Substitutions in a helical minibinder against a Vibrio DUF2383 domain

The binder covers a largely helical surface of a DUF2383 domain-containing protein from Vibrio, where aromatic, aliphatic and sulfur-containing side chains lie among polar and charged ones. The binder itself has 71 residues and presents two helices to this surface. All structures and binding outcomes described here are predictions from modeled complexes, and none has been measured.

Target sequence: MKNNDITSIIELIESGNIIYEKAINNMNDQRLVKTLFDIYSVKMCATMKLRPLFHRSTEFQDDTPVSYTIKARERYIDMMENPHQNQDALYLRQLKGVESKILLDIENLLEQDPQWEGRGKLITVKDEMKRCHKKINKMYMAQ

Starting binder sequence: HLTIEELQARYDKALADYLEARQDVSDYKEENGDDVQEEPEMQRLFAAKKKAFKELVARMIAHNEAVVAAQ

Predicted structure:
């Protein structure tokens, strides 16, 4: 019964995507924006890969978490035009924390059920998230 | 209908358009100083940036869907 764990991971990735949207729209260094959007694209793709695993385990499903995230995305863009001191580094630190948490939660789930049918897909997503985390960490360390 | 290559090209264009809209907002603030948030021109530039970002996200989603479907 690991639907709640997969759902948590999907929700964490989608919640982190809200922060990526805020960072992209408010980042002072435009050179970072291309890289951040590429990472955002990989993370969106990861949720697309994981979501079928959730649907197979749950027979009726409201779409509230995904829909809410999409709607909140538009609102955050409107609200977050408020630059301040070394804002880029603050965003990168927050994103680094989110990526670390995602990796920890994925690894915990992989340890809990070595024979789970979705394991191969989750390992693929873990490897993608590791690459995202390395990129964010490198960008942060260059601040 | 569109190939992955064509979807990638649309994504690349939408990204470039978004970066231009971002720069237009930044340039206006730099040229006209602080306290320009409520000016009609600033509002137009924000709206253009918002529209370009929505288009960029739509192009990203379309490309990602095609890539996932091909796997």
């Amino acid at each position: 019964m690991k639907n709640n764990d997969i759902t948590s991971i999907i929700e964490l990735i989608e919640s982190g995507n809200i922060i990526y949207e805020k960072a992209i729209n408010n980042m002072n260094d435009q050179r970072l924006v291309k890289t951040l959007f590429d990472i955002y694209s990989v993370k969106m793709c990861a949720t697309m890969k994981l979501r079928p695993l959730f649907h197979r385990s749950t027979e009726f499903q409201d779409d509230t978490p995904v829909s809410y995230t999409i709607k909140a995305r538009e609102r955050y863009i409107d609200m977050m035009e408020n630059p301040h001191q070394n804002q880029d580094a603050l965003y990168l630190r927050q994103l680094k924390g989110v990526e670390s948490k995602i990796l920890l939660d994925i690894e915990n789930l992989l340890e809990q059920d070595p024979q789970w049918e979705g394991r191969g897909k989750l390992i693929t997503v873990k490897d993608e998230m590791k690459r995202c985390h390395k990129k964010i960490n490198k960008m942060y360390m260059a601040q | 209908h569109l190939t992955i290559e064509e979807l990638q090209a649309r994504y690349d264009k939408a990204l470039a358009d978004y970066l231009e809209a971002r720069q237009d907002v930044s340039d206006y603030k730099e040229e006209n100083g602080d306290d320009v948030q409520e000016e009609p021109e600033m509002q137009r530039l924000f709206a253009a940036k918002k529209k370009a970002f929505k288009e960029l996200v739509a192009r990203m989603i379309a490309h990602n869907e095609a890539v996932v479907a091909a796997q």

At the outset, the binder's first helix lies against target residues from I24 to D38, while its second passes over N25 and F37 and continues to M48. Each variant carries one substitution in the binder and is compared with the reference, the best design up to that point.

Y18H replaces a first-helix tyrosine that packs on target I24 and hydrogen bonds to target N25. The variant scores far below the reference. Histidine only grazes these two residues, and binder L19 loses contact with target V33. The smaller, more polar ring probably covers this patch poorly.

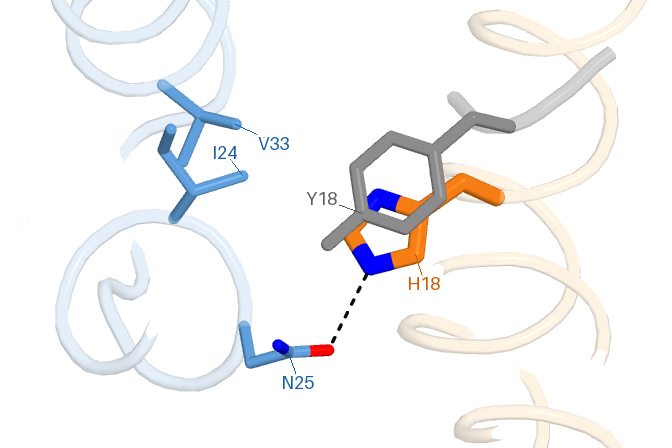
Y18H beside target I24, N25 and V33, with the old side chain in gray, the new one in orange and target residues in blue. Throughout, dashed lines are the polar contacts of just the one model drawn; the description keeps to bonds found in a majority of the models.

In the second helix, N64E changes an asparagine that hydrogen bonds to the backbone and side chain of target S41 and packs on C45 and M48. The calculation strongly disfavors it and cannot place the binder with confidence. A longer, charged side chain may be hard to accommodate among these uncharged neighbors.

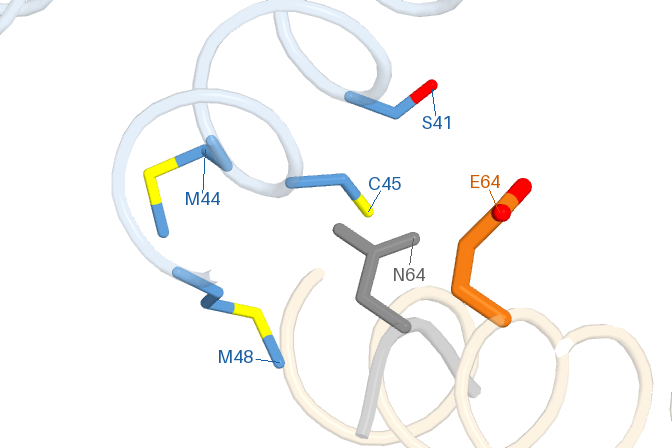
N64E with target S41, M44, C45 and M48.

L56F enlarges a second-helix leucine that rests on target F37. Predicted binding is essentially unchanged. Phenylalanine keeps that contact, and binder L15 and Y18 join it on F37, but binder Y11 loses both its packing there and its hydrogen bond to target D38. These and other gains and losses appear to balance.

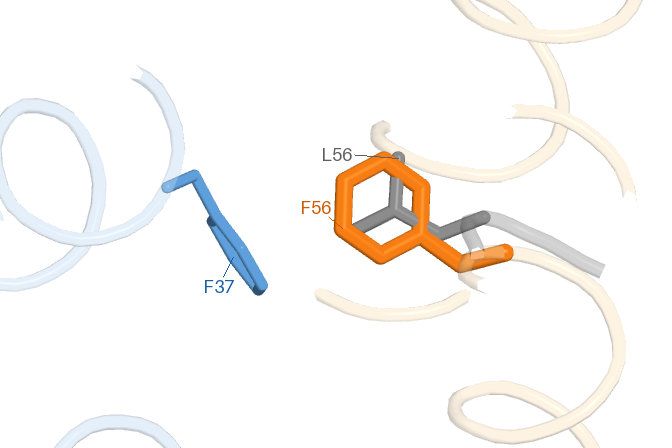
L56F against target F37.

E65D shortens a glutamate that packs on target M48 near the end of the second helix. This variant is predicted to bind more weakly. Aspartate retains the charge but scarcely reaches M48, so the lost methylene may matter, as may aspartate's lower helix propensity.

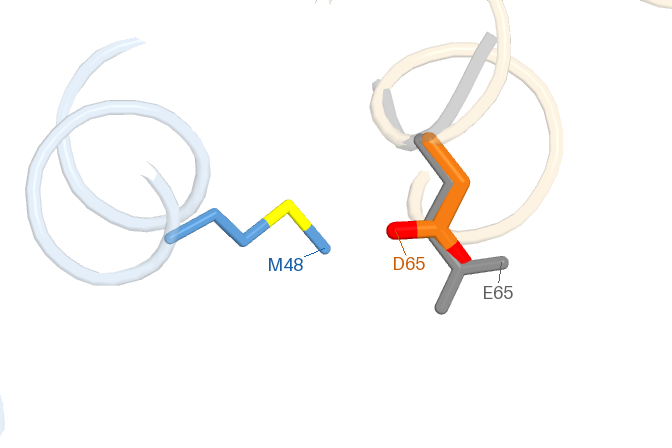
E65D next to target M48.

Binder Q23, in the first helix, only brushes target Q30. With Q23F, the design scores about level with the reference. The ring does pack on Q30, but covering a polar residue at the margin of the site seems to add little.

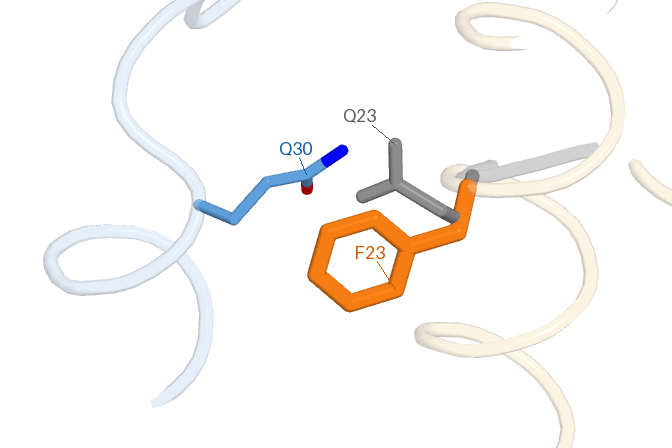
Q23F beside target Q30.

E65P puts proline in place of the glutamate lying on target M48. It scores far below the reference, and no reliable binding arrangement emerges. Proline lacks the amide hydrogen needed for helical hydrogen bonding and probably distorts this end of the helix.

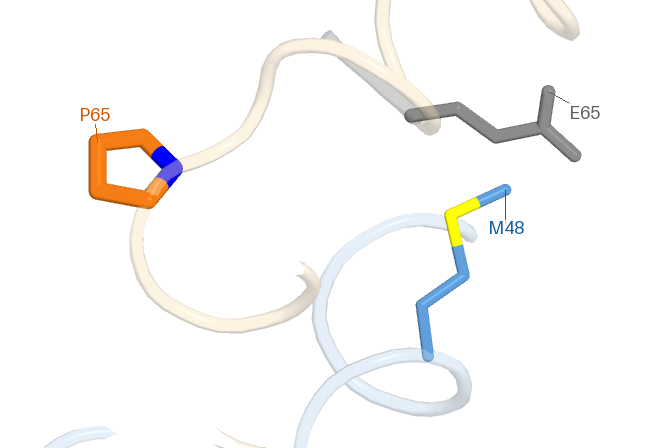
E65P near target M48, with the variant laid onto the reference pose.

K29M alters a first-helix lysine that has no persistent contact with the target. The calculation is indifferent to the change. Methionine makes no lasting contact either, consistent with a position outside the interface.

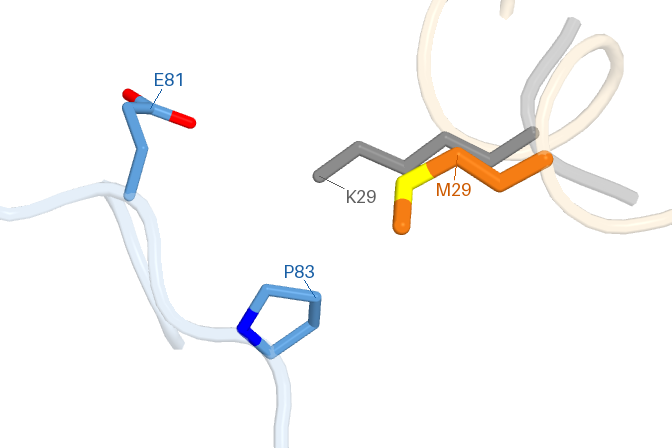
K29M with target E81 and P83.

Y18F removes the hydroxyl from the tyrosine that packs on target I24 and hydrogen bonds to target N25. The calculation favors this variant, which becomes the reference. Phenylalanine stays on I24, while the hydrogen bond disappears along with the contact between binder F53 and N25. Taken with the histidine result, this suggests that the site values a large nonpolar ring above a polar partner for N25.

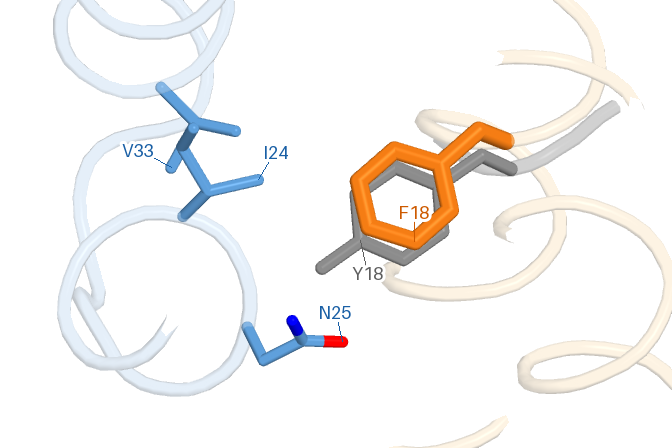
Y18F with target I24, N25 and V33.

One turn along the helix, R22Y replaces an arginine that hydrogen bonds to the backbone of target I24 and M27 and to Q30, and packs on Q30 and V33. The variant is predicted to bind more tightly, and the reference now carries both Y18F and R22Y. Tyrosine preserves the backbone hydrogen bonds and the packing, and adds contact with target N25. Binder S26 takes over hydrogen bonding to Q30, while binder F18 gains target V33 and binder I61 gains target M44. Some contacts are lost, including the hydrogen bonds from binder Y11 to target D38 and from the binder L19 backbone to Q30. A rigid ring may deliver a donor to the target backbone at less cost than a flexible arginine.

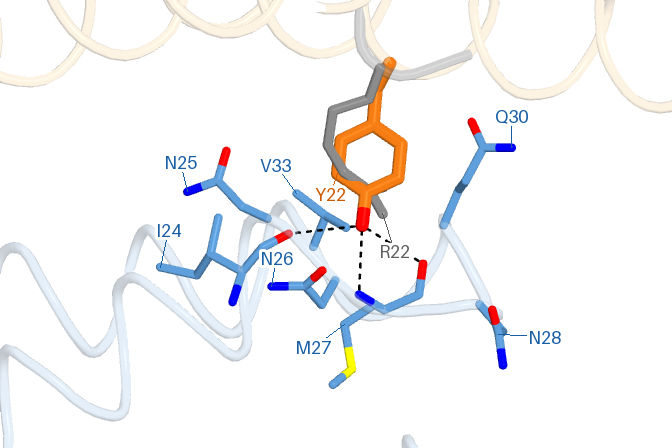
R22Y among target I24, N25, M27, Q30 and V33.

Q37N shortens a glutamine in the binder's loop that has no stable contact with the target. Predicted binding stays much the same. Asparagine also remains clear of the target, so this conservative exchange has little to disturb.

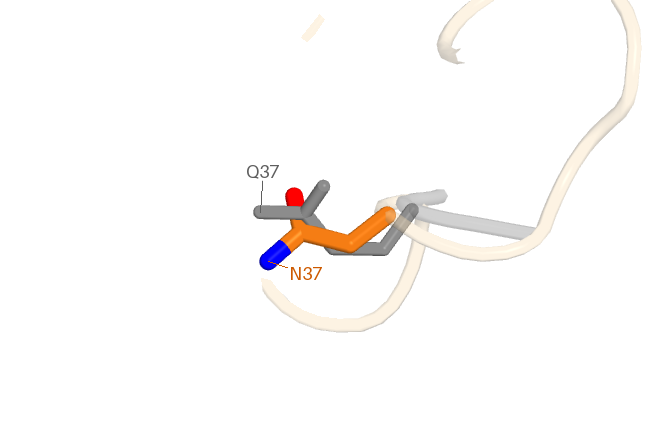
Q37N, with no target residue close enough to be drawn.

Y11L exchanges a first-helix tyrosine that now simply packs on target F37. The variant scores on a par with the reference. Leucine still reaches F37, although binder F53 and V57 no longer do, and binder I61 leaves target M44. An aromatic ring seems optional here, and the contacts do not explain why those losses cost so little.

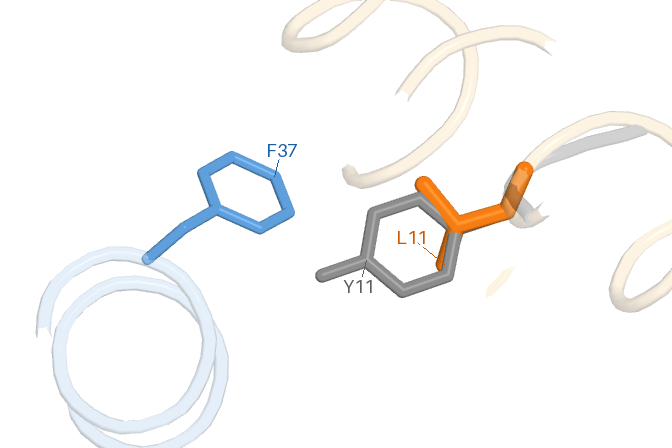
Y11L against target F37, with the earlier binder laid onto the new pose.

L56N makes a polar residue of the second-helix leucine on target F37. Binding is predicted to be much weaker. Asparagine still touches F37, and binder L15 and F18 gain contact with it as binder Y11 loses it. Since phenylalanine is tolerated at this position, the likely difficulty is burying a polar amide against the aromatic ring. Contact alone does not make a good interaction.

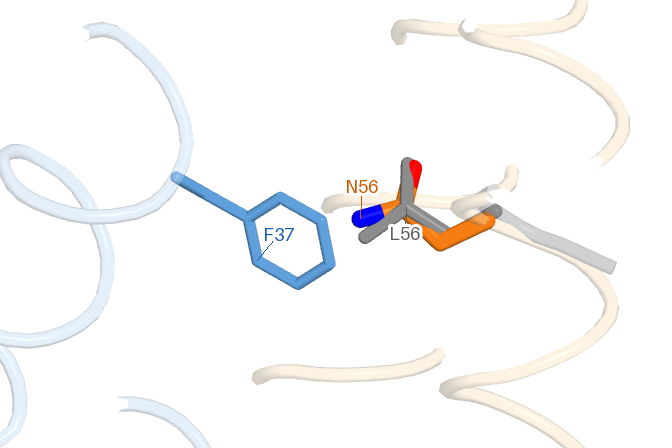
L56N against target F37.

M60Q replaces a second-helix methionine that spans target F37, Y40, S41 and M44. It is strongly disfavored by the calculation. Glutamine retains contact with all but Y40, and binder N64 loses a hydrogen bond to S41. The two side chains are similar in length, which points to polarity as the problem in this largely hydrophobic patch.

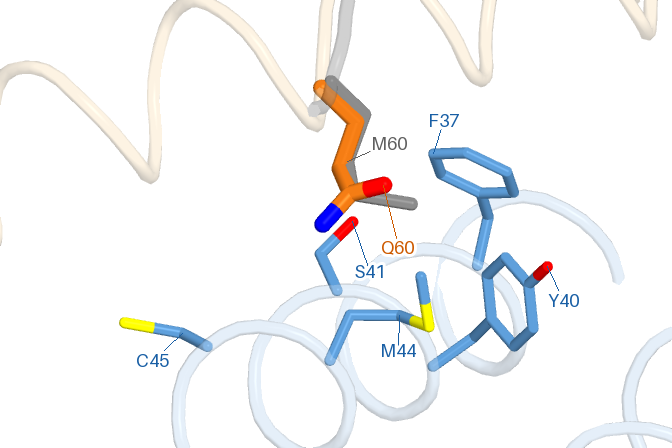
M60Q among target F37, Y40, S41 and M44.

N64I puts a branched hydrocarbon where asparagine hydrogen bonds to target S41 and packs on C45 and M48. The calculation shows no clear preference. Isoleucine packs on target S41, M44, C45 and M48, while binder I61 and V68 lose their contacts with target M44 and K49, respectively. Nonpolar packing apparently compensates for the hydrogen bonds, so the glutamate result more likely reflects charge or length than a strict need for asparagine.

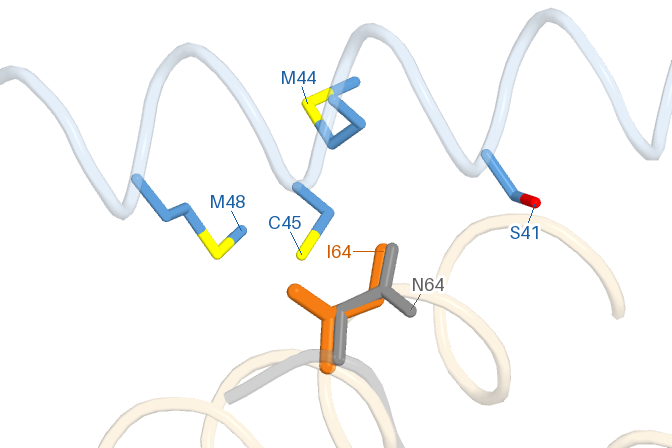
N64I with target S41, M44, C45 and M48.

Binder K49, in the second helix, hydrogen bonds to the backbone of target N25. The substitution K49L scores far below the reference. The binder no longer has a well-defined placement, possibly because leucine has no side-chain donor with which to secure that backbone.

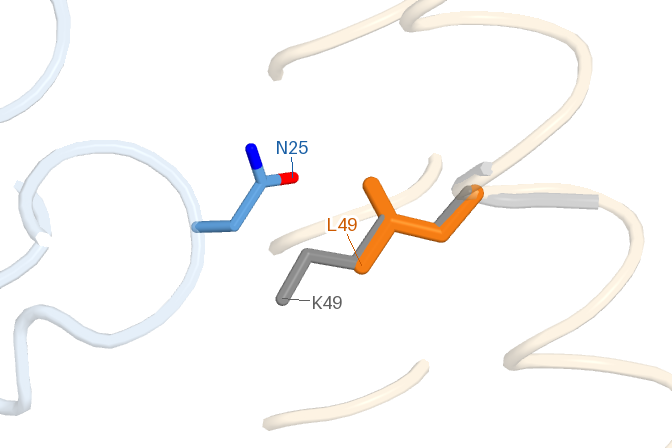
Binder K49L near target N25, with the variant laid onto the reference pose.

F18K introduces lysine in place of the ring that packs on target I24 and V33. The variant is predicted to bind far more weakly, and its position on the target is uncertain. A flexible, charged chain is probably a poor cover for these aliphatic residues, in keeping with the preference for phenylalanine over tyrosine and histidine.

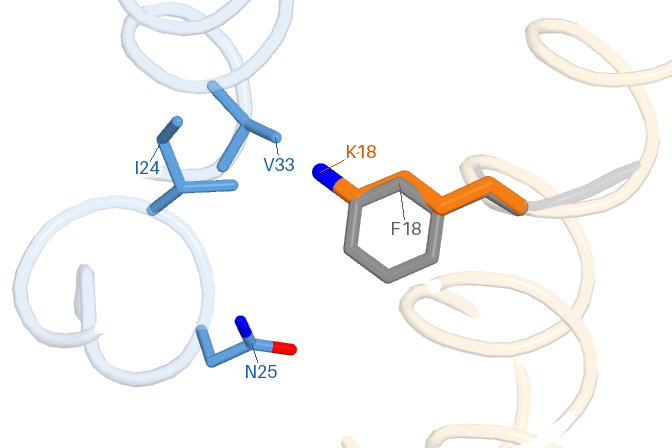
F18K near target I24, N25 and V33, with the variant laid onto the reference pose.

K49D reverses the charge of the binder lysine that hydrogen bonds to the backbone of target N25. The calculation heavily disfavors it and again finds no dependable arrangement. Aspartate, like leucine, is shorter than lysine and cannot donate the hydrogen bond. Both results suggest a need for a long donor, although they do not separate hydrogen bonding from positive charge.

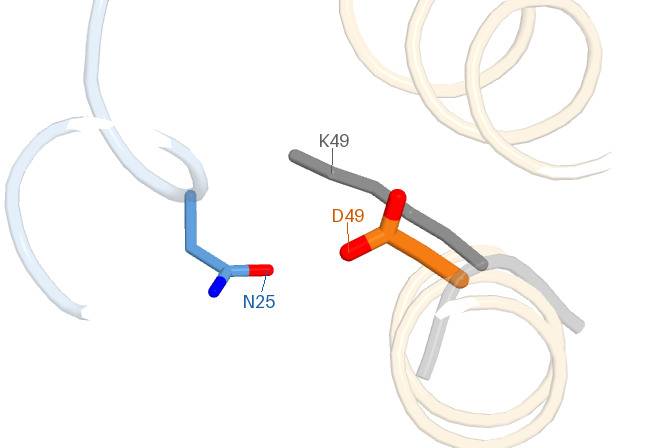
Binder K49D near target N25.

The best design overall carries Y18F and R22Y. It scores above the starting binder, and its interface is modeled with confidence.

Final binder sequence: HLTIEELQARYDKALADFLEAYQDVSDYKEENGDDVQEEPEMQRLFAAKKKAFKELVARMIAHNEAVVAAQ

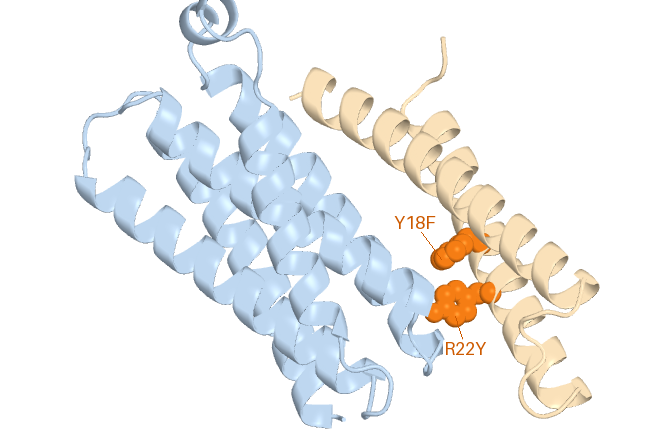
The whole final complex, with the target in pale blue, the binder in pale orange and the side chains that differ from the start as orange spheres.

The predictions favor a binder that covers the target's hydrophobic patches and supplies donors to its backbone between I24 and M27. Over target I24 and V33, they prefer phenylalanine at binder position 18. Tyrosine at binder position 22 combines packing with hydrogen bonds to the backbone of target I24 and M27, and lysine at binder position 49 reaches the backbone of target N25. Around target F37, Y40 and M44, the calculation favors nonpolar side chains, with leucine or phenylalanine at binder position 56 and methionine at 60. Toward target S41 and M48, binder position 64 accepts asparagine or isoleucine, and glutamate is the best of the residues tried at 65.

Binder position 11 tolerates leucine, and positions 23, 29 and 37 are insensitive to the substitutions tried. The changes predicted to weaken binding, and so to be avoided, are histidine or lysine at binder position 18, polar amides at 56 and 60, glutamate at 64, aspartate or proline at 65, and leucine or aspartate in place of the lysine at 49.